The binder covers a patch of strands, loops and helix faces on peptide deformylase from an unclassified Candidatus Margulisiibacteriota bacterium. It is a 65-residue minibinder with three helices and a C-terminal tail. All structures and binding effects here come from computation, not measurement.

Target: MTRLHIVPQEDPLIRKKSKAIDRITPELKSLAKDMLETMYSASGVGLAAVQVGFLQRMVVIDVSENRNEPLVLINPRIVSSSGKVPSKEGCLSVQGIEGVVARKERVVVKARNIDNVAITFEADGLFAICLQHEIDHLEGVLFIDRLIDSQHEQKQ

Starting binder: GEDEEEYDLEEILMFAKYYLRQGNIELYILNMKLYQAAKEGNFKEAKKIKKEIIEELKKVPVYIF

Predicted starting complex, target first:
């Protein structure tokens, strides 16, 4: 079982914009597998490649109750969204901080899967929240950038 | 006033409605109280309610994304 090192918020790498993936290589497939194992071992529901040190636009997600429905998304982007919900979040790269952020209630995402098949899907609930959180990482945005004043203690 | 904080009233109402849909009656009530206090300009009471909301939020499970 491979467990990759998680990039912490103090490391400037976490704030960099990830680069688009042009080809799905065997090395990228190996990274996706290692990311899923890292995510499961850390009890996370999502993980972005930058969080394990790779500035590539790939995220892995499993929001299923049984933790047995892994999803790998390559070059994901939100093409439409609606609604507004509070989300209590933590992040593997932001230790010791939990907070409530505003998220879109529903999103439509375009991406490629690990077999290079173009996919488009609509998400709500935990899945929509997870997608927004992980896609923010690809832009160097952490959930602590989006904390809601009325639902959160002031931080330094 | 010197104790004023800016509150987004529409957002607070949206969150109250969300908590009600999710069955979290305590956070629904607290957010409705916050809405009313802030709307009336009672910012000392709003700050007090905000502390209650933060304390109640400790009971809500967190997901690690």

Each mutant is built from, and compared with, the best design so far. Mutations are always in the binder, and target residues are marked as such.

## Mutant 1

N31 hydrogen-bonds to target Q151, K50 to target D149's backbone, and K58 grazes target K88. F65 fills a pocket lined by target V45, E89, L126, I129, C130 and H133. Is N31L/K50F/K58A/F65H the better binder?

Prediction: No, far worse. No reliable binding geometry emerges. Polar histidine may suit this largely hydrophobic pocket poorly, though any of the mutations could contribute.

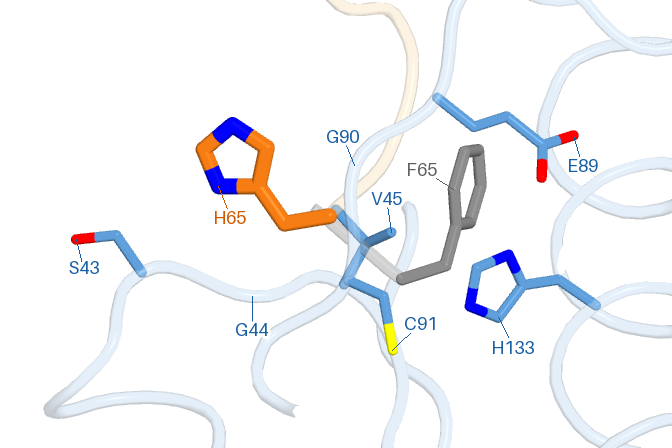
F65H near target V45, E89 and H133, with the old side chain gray, the new orange and target residues blue. These views use one predicted model apiece and draw its polar contacts as dashes; a bond that most other predictions lack is treated as absent in the text.

## Mutant 2

Y19 touches target P86, I54 target Q151–E153, and L57 target V100, while F65 fills the pocket. What is the binding outcome of Y19W/I54R/L57E/F65L?

Prediction: No meaningful shift. W19 and E57 keep their predecessors' contacts, while R54 makes only glancing ones. L65 loses target L126 and I129 but keeps the other pocket contacts, suggesting an aromatic ring is optional there.

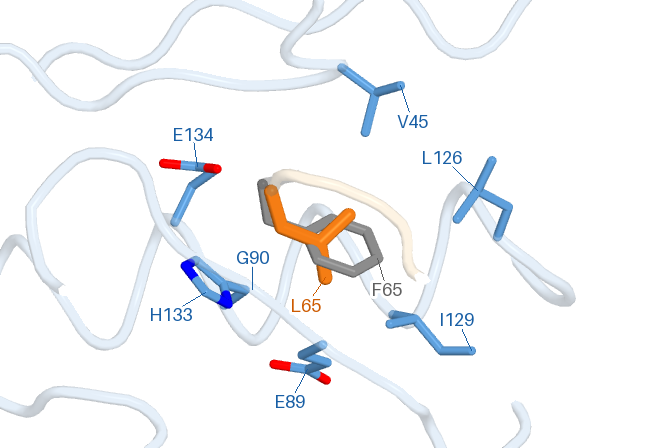
F65L among target V45, L126, I129 and H133.

## Mutant 3

Y19 meets target P86, L57 and K58 lie by target K88, and V62 touches target K88, E89 and E98. Is Y19R/L57F/K58R/V62A beneficial, detrimental or neutral?

Prediction: Strongly detrimental. The binder has no dependable placement. Alanine offers less packing surface and arginine replaces a ring beside proline, so either may contribute.

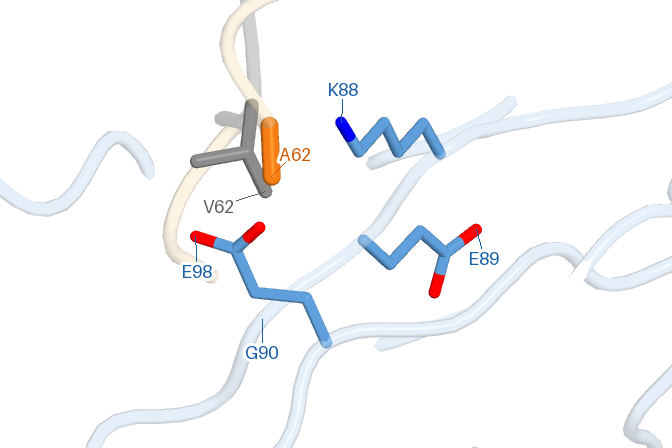
V62A beside target K88, E89 and E98.

## Mutant 4

N31 bonds to target Q151, L57 touches target V100, Y63 meets target L126, and I64 rests against target G44 and G90–L92. Is N31Q/L57Y/Y63V/I64H affinity-enhancing, affinity-reducing or neutral?

Prediction: Affinity-reducing. Y57 keeps its contacts, and V63 adds packing with target V45 and a backbone bond to target K88. However, Q31 loses its hydrogen bond and H64 packs only against target G90, losses that may outweigh those gains.

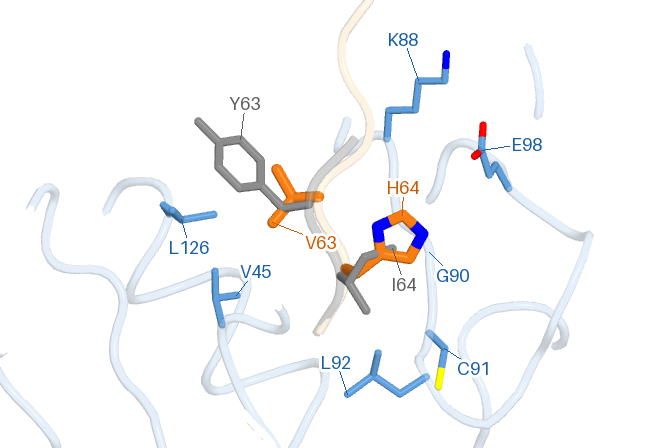
I64H and Y63V near target V45, G90, L92 and L126.

## Mutant 5

F15 and Y18 cover target V85 and P86, while I64 and F65 form backbone bonds with target V45 and G90. Does F15W/Y18H/I64L/F65T send binding up, down or flat?

Prediction: Sharply down. The complex cannot be modelled with confidence. Altering both the helix face and the tail may loosen two anchors at once.

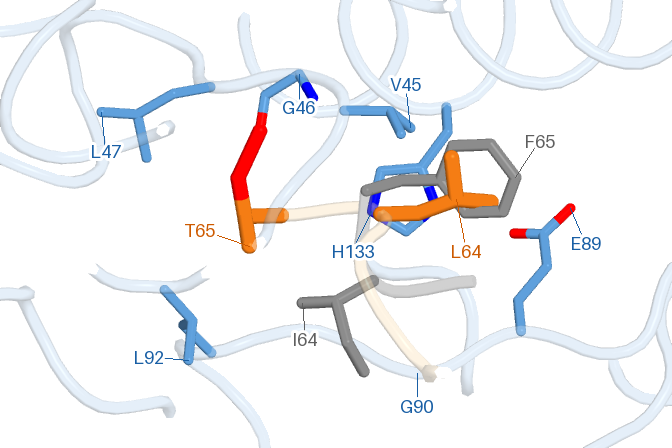
F65T and I64L near target V45, L92 and H133.

## Mutant 6

F15 touches target V85, P86 and I148, R21 forms a salt bridge with target E105, L57 meets target V100, and F65 occupies the pocket. Is F15Y/R21L/L57Y/F65L the better binder?

Prediction: No, far worse. Y15 retains only target P86, and L21 cannot form the salt bridge. These first-helix losses are plausible causes, since Y57 keeps its contacts and L65 sits as in mutant 2.

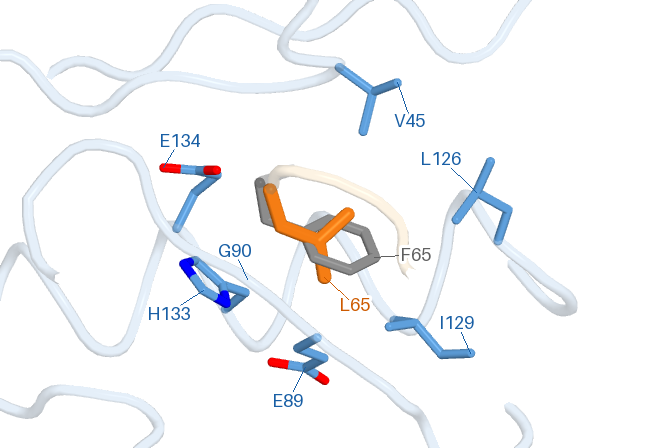
F65L beside target V45, E89 and H133.

## Mutant 7

M14 rests against target K84, and V60 both packs against and backbone-bonds to target K88. What is the outcome of M14W/V60E?

Prediction: A large reduction. W14 spreads onto target V85 and P86, but binder F15 trades target V85 for V100 and binder R21 loses its salt bridge. E60 keeps only the backbone bond. Tryptophan may displace the helix, or the lost valine packing may matter.

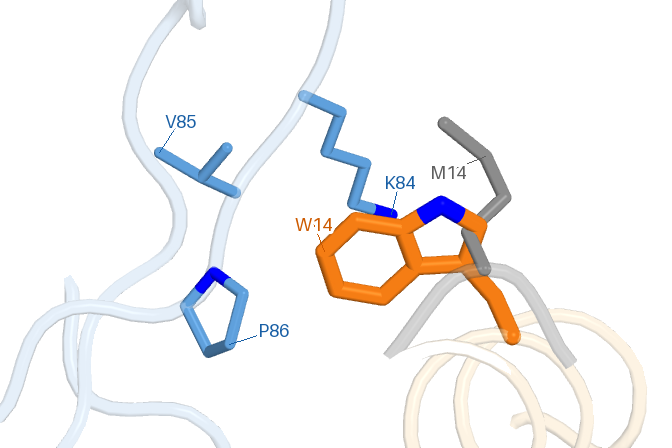
M14W beside target K84, V85 and P86.

## Mutant 8

I54 lies against target Q151–E153, while L57 touches target V100 and backbone-bonds to target K88. Is I54N/L57I beneficial, detrimental or neutral?

Prediction: Neutral. N54 only brushes the target, while I57 adds packing with target K88 and Q151. Gains and losses may cancel, or position 54 may simply matter little.

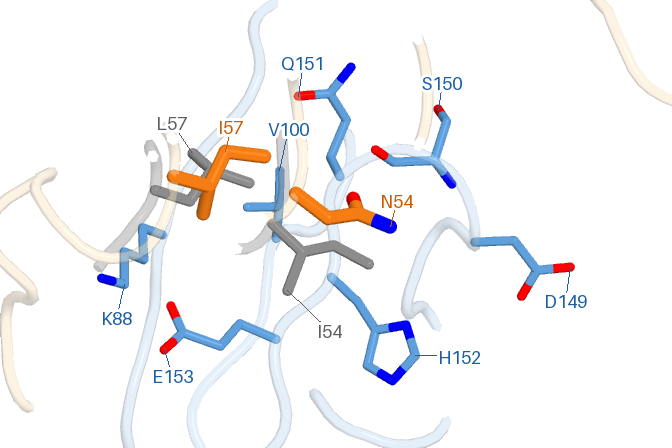
L57I and I54N near target K88, V100 and D149–E153.

## Mutant 9

M14 touches target K84, F15 target V85, P86 and I148, and N31 target Q151, with F65 in the pocket. Does M14Y/F15V/N31S/F65R enhance affinity, reduce it or leave it unchanged?

Prediction: Strongly affinity-reducing. No trustworthy arrangement appears. Burying arginine among hydrophobic residues is probably costly, and valine offers less surface than F15.

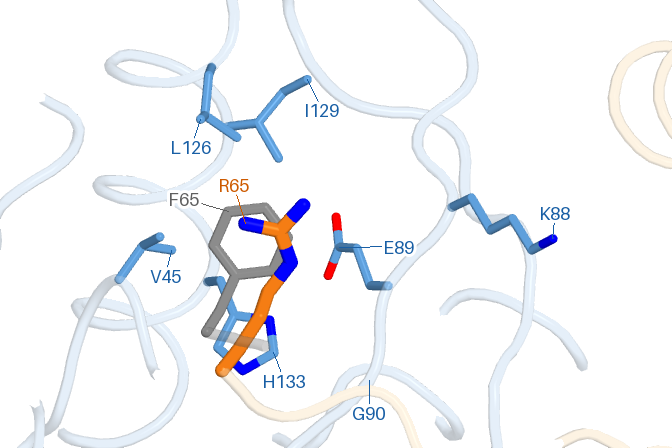
F65R near target V45, L126, I129 and H133.

## Mutant 10

E11 forms a salt bridge with target K84, and Y19 touches target P86. Up, down or flat for E11R/Y19I?

Prediction: Far down. The binder's position becomes uncertain. Arginine may repel the target lysine, while isoleucine removes a ring that suits proline's flat face.

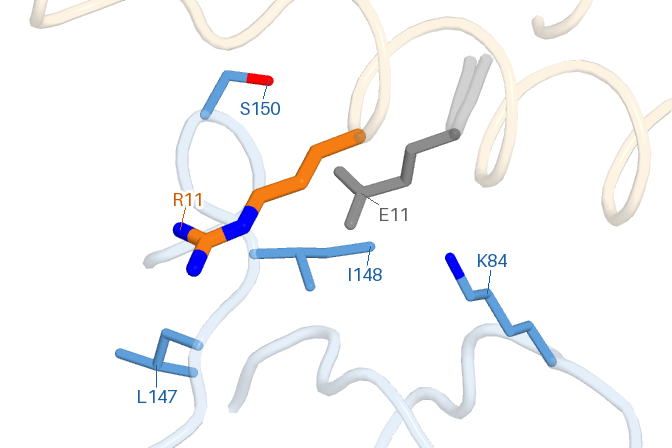
E11R near target K84 and I148.

## Mutant 11

Y19 sits against target P86, and V60 against target K88. Is Y19R/V60L the better binder?

Prediction: No, much worse. No bound arrangement is convincing. Both mutants carrying Y19R fare this way, suggesting arginine fits poorly, although neither isolates it.

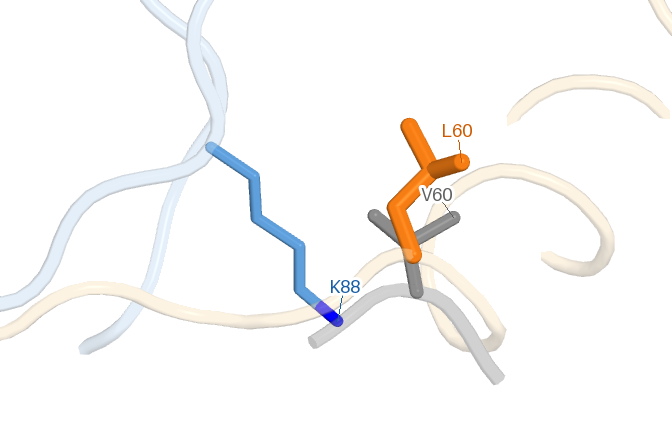
V60L beside target K88.

## Mutant 12

F15 and Y19 touch target P86, P61 skims target K88, and I64 meets target G44 and G90–L92. What is the outcome of F15L/Y19L/P61K/I64L?

Prediction: A large reduction. There is no dependable complex to inspect. Losing two rings may weaken the helix face, and losing proline may loosen the tail.

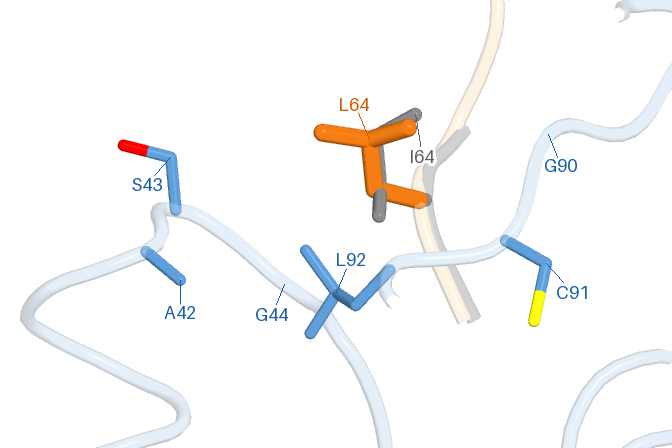
I64L near target G44, G90, C91 and L92.

## Mutant 13

E11 pairs with target K84, F15 and Y18 cover target V85 and P86, and L34 grazes target S150. Is E11V/F15Y/Y18L/L34M beneficial, detrimental or neutral?

Prediction: Strongly detrimental. The binding mode is unresolved. Removing a charge partner and adding a hydroxyl beside hydrophobic residues could both hurt.

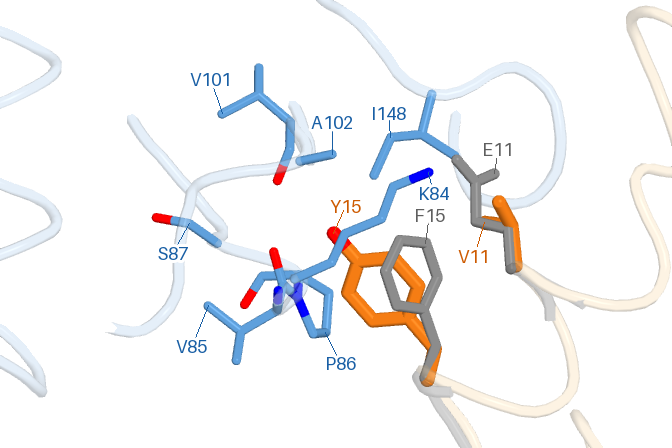
F15Y and E11V, overlaid on the earlier design's pose, near target K84, V85, P86 and I148.

## Mutant 14

M14 touches target K84, while Y63 meets target L126 and backbone-bonds to target G90. Does M14A/Y63I enhance affinity, reduce it or leave it unchanged?

Prediction: Affinity-enhancing, and both mutations carry forward. I63 adds packing with target V45 and a backbone bond to target K88. A14 only skims target K84, which gains a salt bridge with binder D8, and binder F15 reaches target A102. Beta-branched isoleucine may favor a strand-like tail, but V63 made the same contacts in mutant 4, so they guarantee nothing alone.

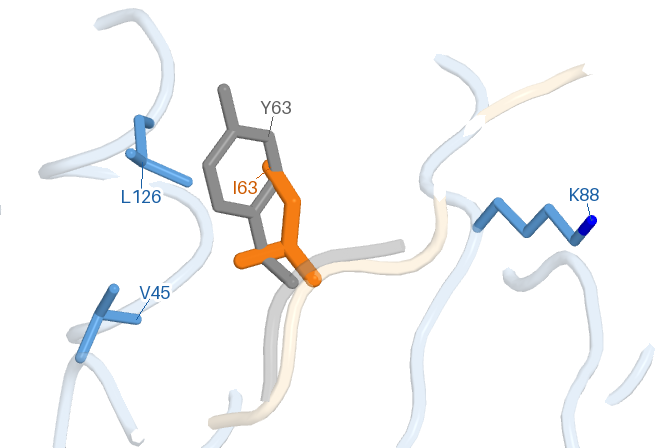
Y63I beside target V45, K88 and L126.

## Mutant 15

Y19 touches target P86, K50 grazes target D149, I64 meets target G44 and G90–L92, and F65 fills the pocket. Up, down or flat for Y19F/K50R/I64F/F65L?

Prediction: Steeply down. F19 keeps its contact, R50 gains a salt bridge with target D149, and L65 sits as before. F64 loses target G44 and L92, as H64 did, suggesting that rings fit this spot poorly.

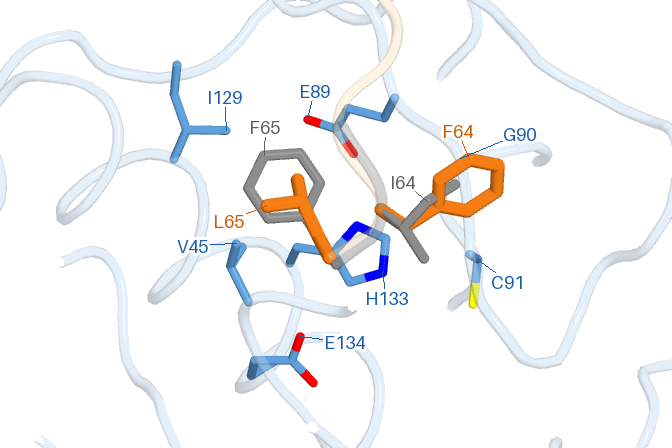
F65L and I64F near target V45, G90, C91 and H133.

## Mutant 16

D8 pairs with target K84, L57 touches target V100, V62 meets target K88, E89 and E98, and F65 fills the pocket. Is D8G/L57R/V62P/F65L the better binder?

Prediction: Yes, and all four mutations are kept. R57 retains leucine's contacts and adds a salt bridge with target D149. P62 keeps valine's contacts and may stiffen the tail. These could outweigh G8's lost salt bridge and L65's reduced reach, though no mutation is isolated.

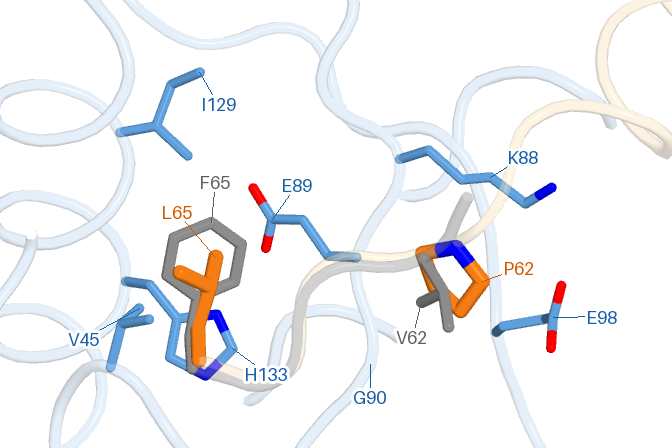
F65L and V62P near target V45, K88, E89, E98 and H133.

## What the target wants

Mutant 16 is the best design overall, predicted to bind far better than the start through a confidently modelled interface. It carries D8G, M14A, L57R, V62P, Y63I and F65L.

Final binder: GEDEEEYGLEEILAFAKYYLRQGNIELYILNMKLYQAAKEGNFKEAKKIKKEIIEERKKVPPIIL

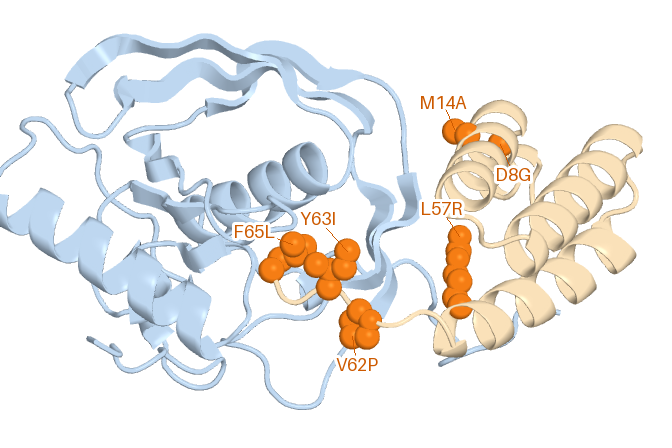
The final complex, with the target pale blue, the binder pale orange and side chains that differ from the start as orange spheres.

The predictions favor a tail that backbone-bonds to target V45, K88 and G90. Its side chains are nonpolar: valine at binder position 60, proline or valine at 62, isoleucine at 63 and 64, and leucine or phenylalanine at 65. On the first helix, they favor aromatics at 15, 18 and 19 against target P86 and its neighbors, a small residue at 14, and binder E11 and R21 opposite target K84 and E105. Binder position 54 appears tolerant, and arginine at 57 can reach target D149.

The predictions disfavor polar or charged residues at binder position 65, rings at 14 or 64, nonaromatics at 19, and replacing binder E11, F15, Y18, R21 or V60. Because every mutant combines mutations, these single-position preferences remain inferences.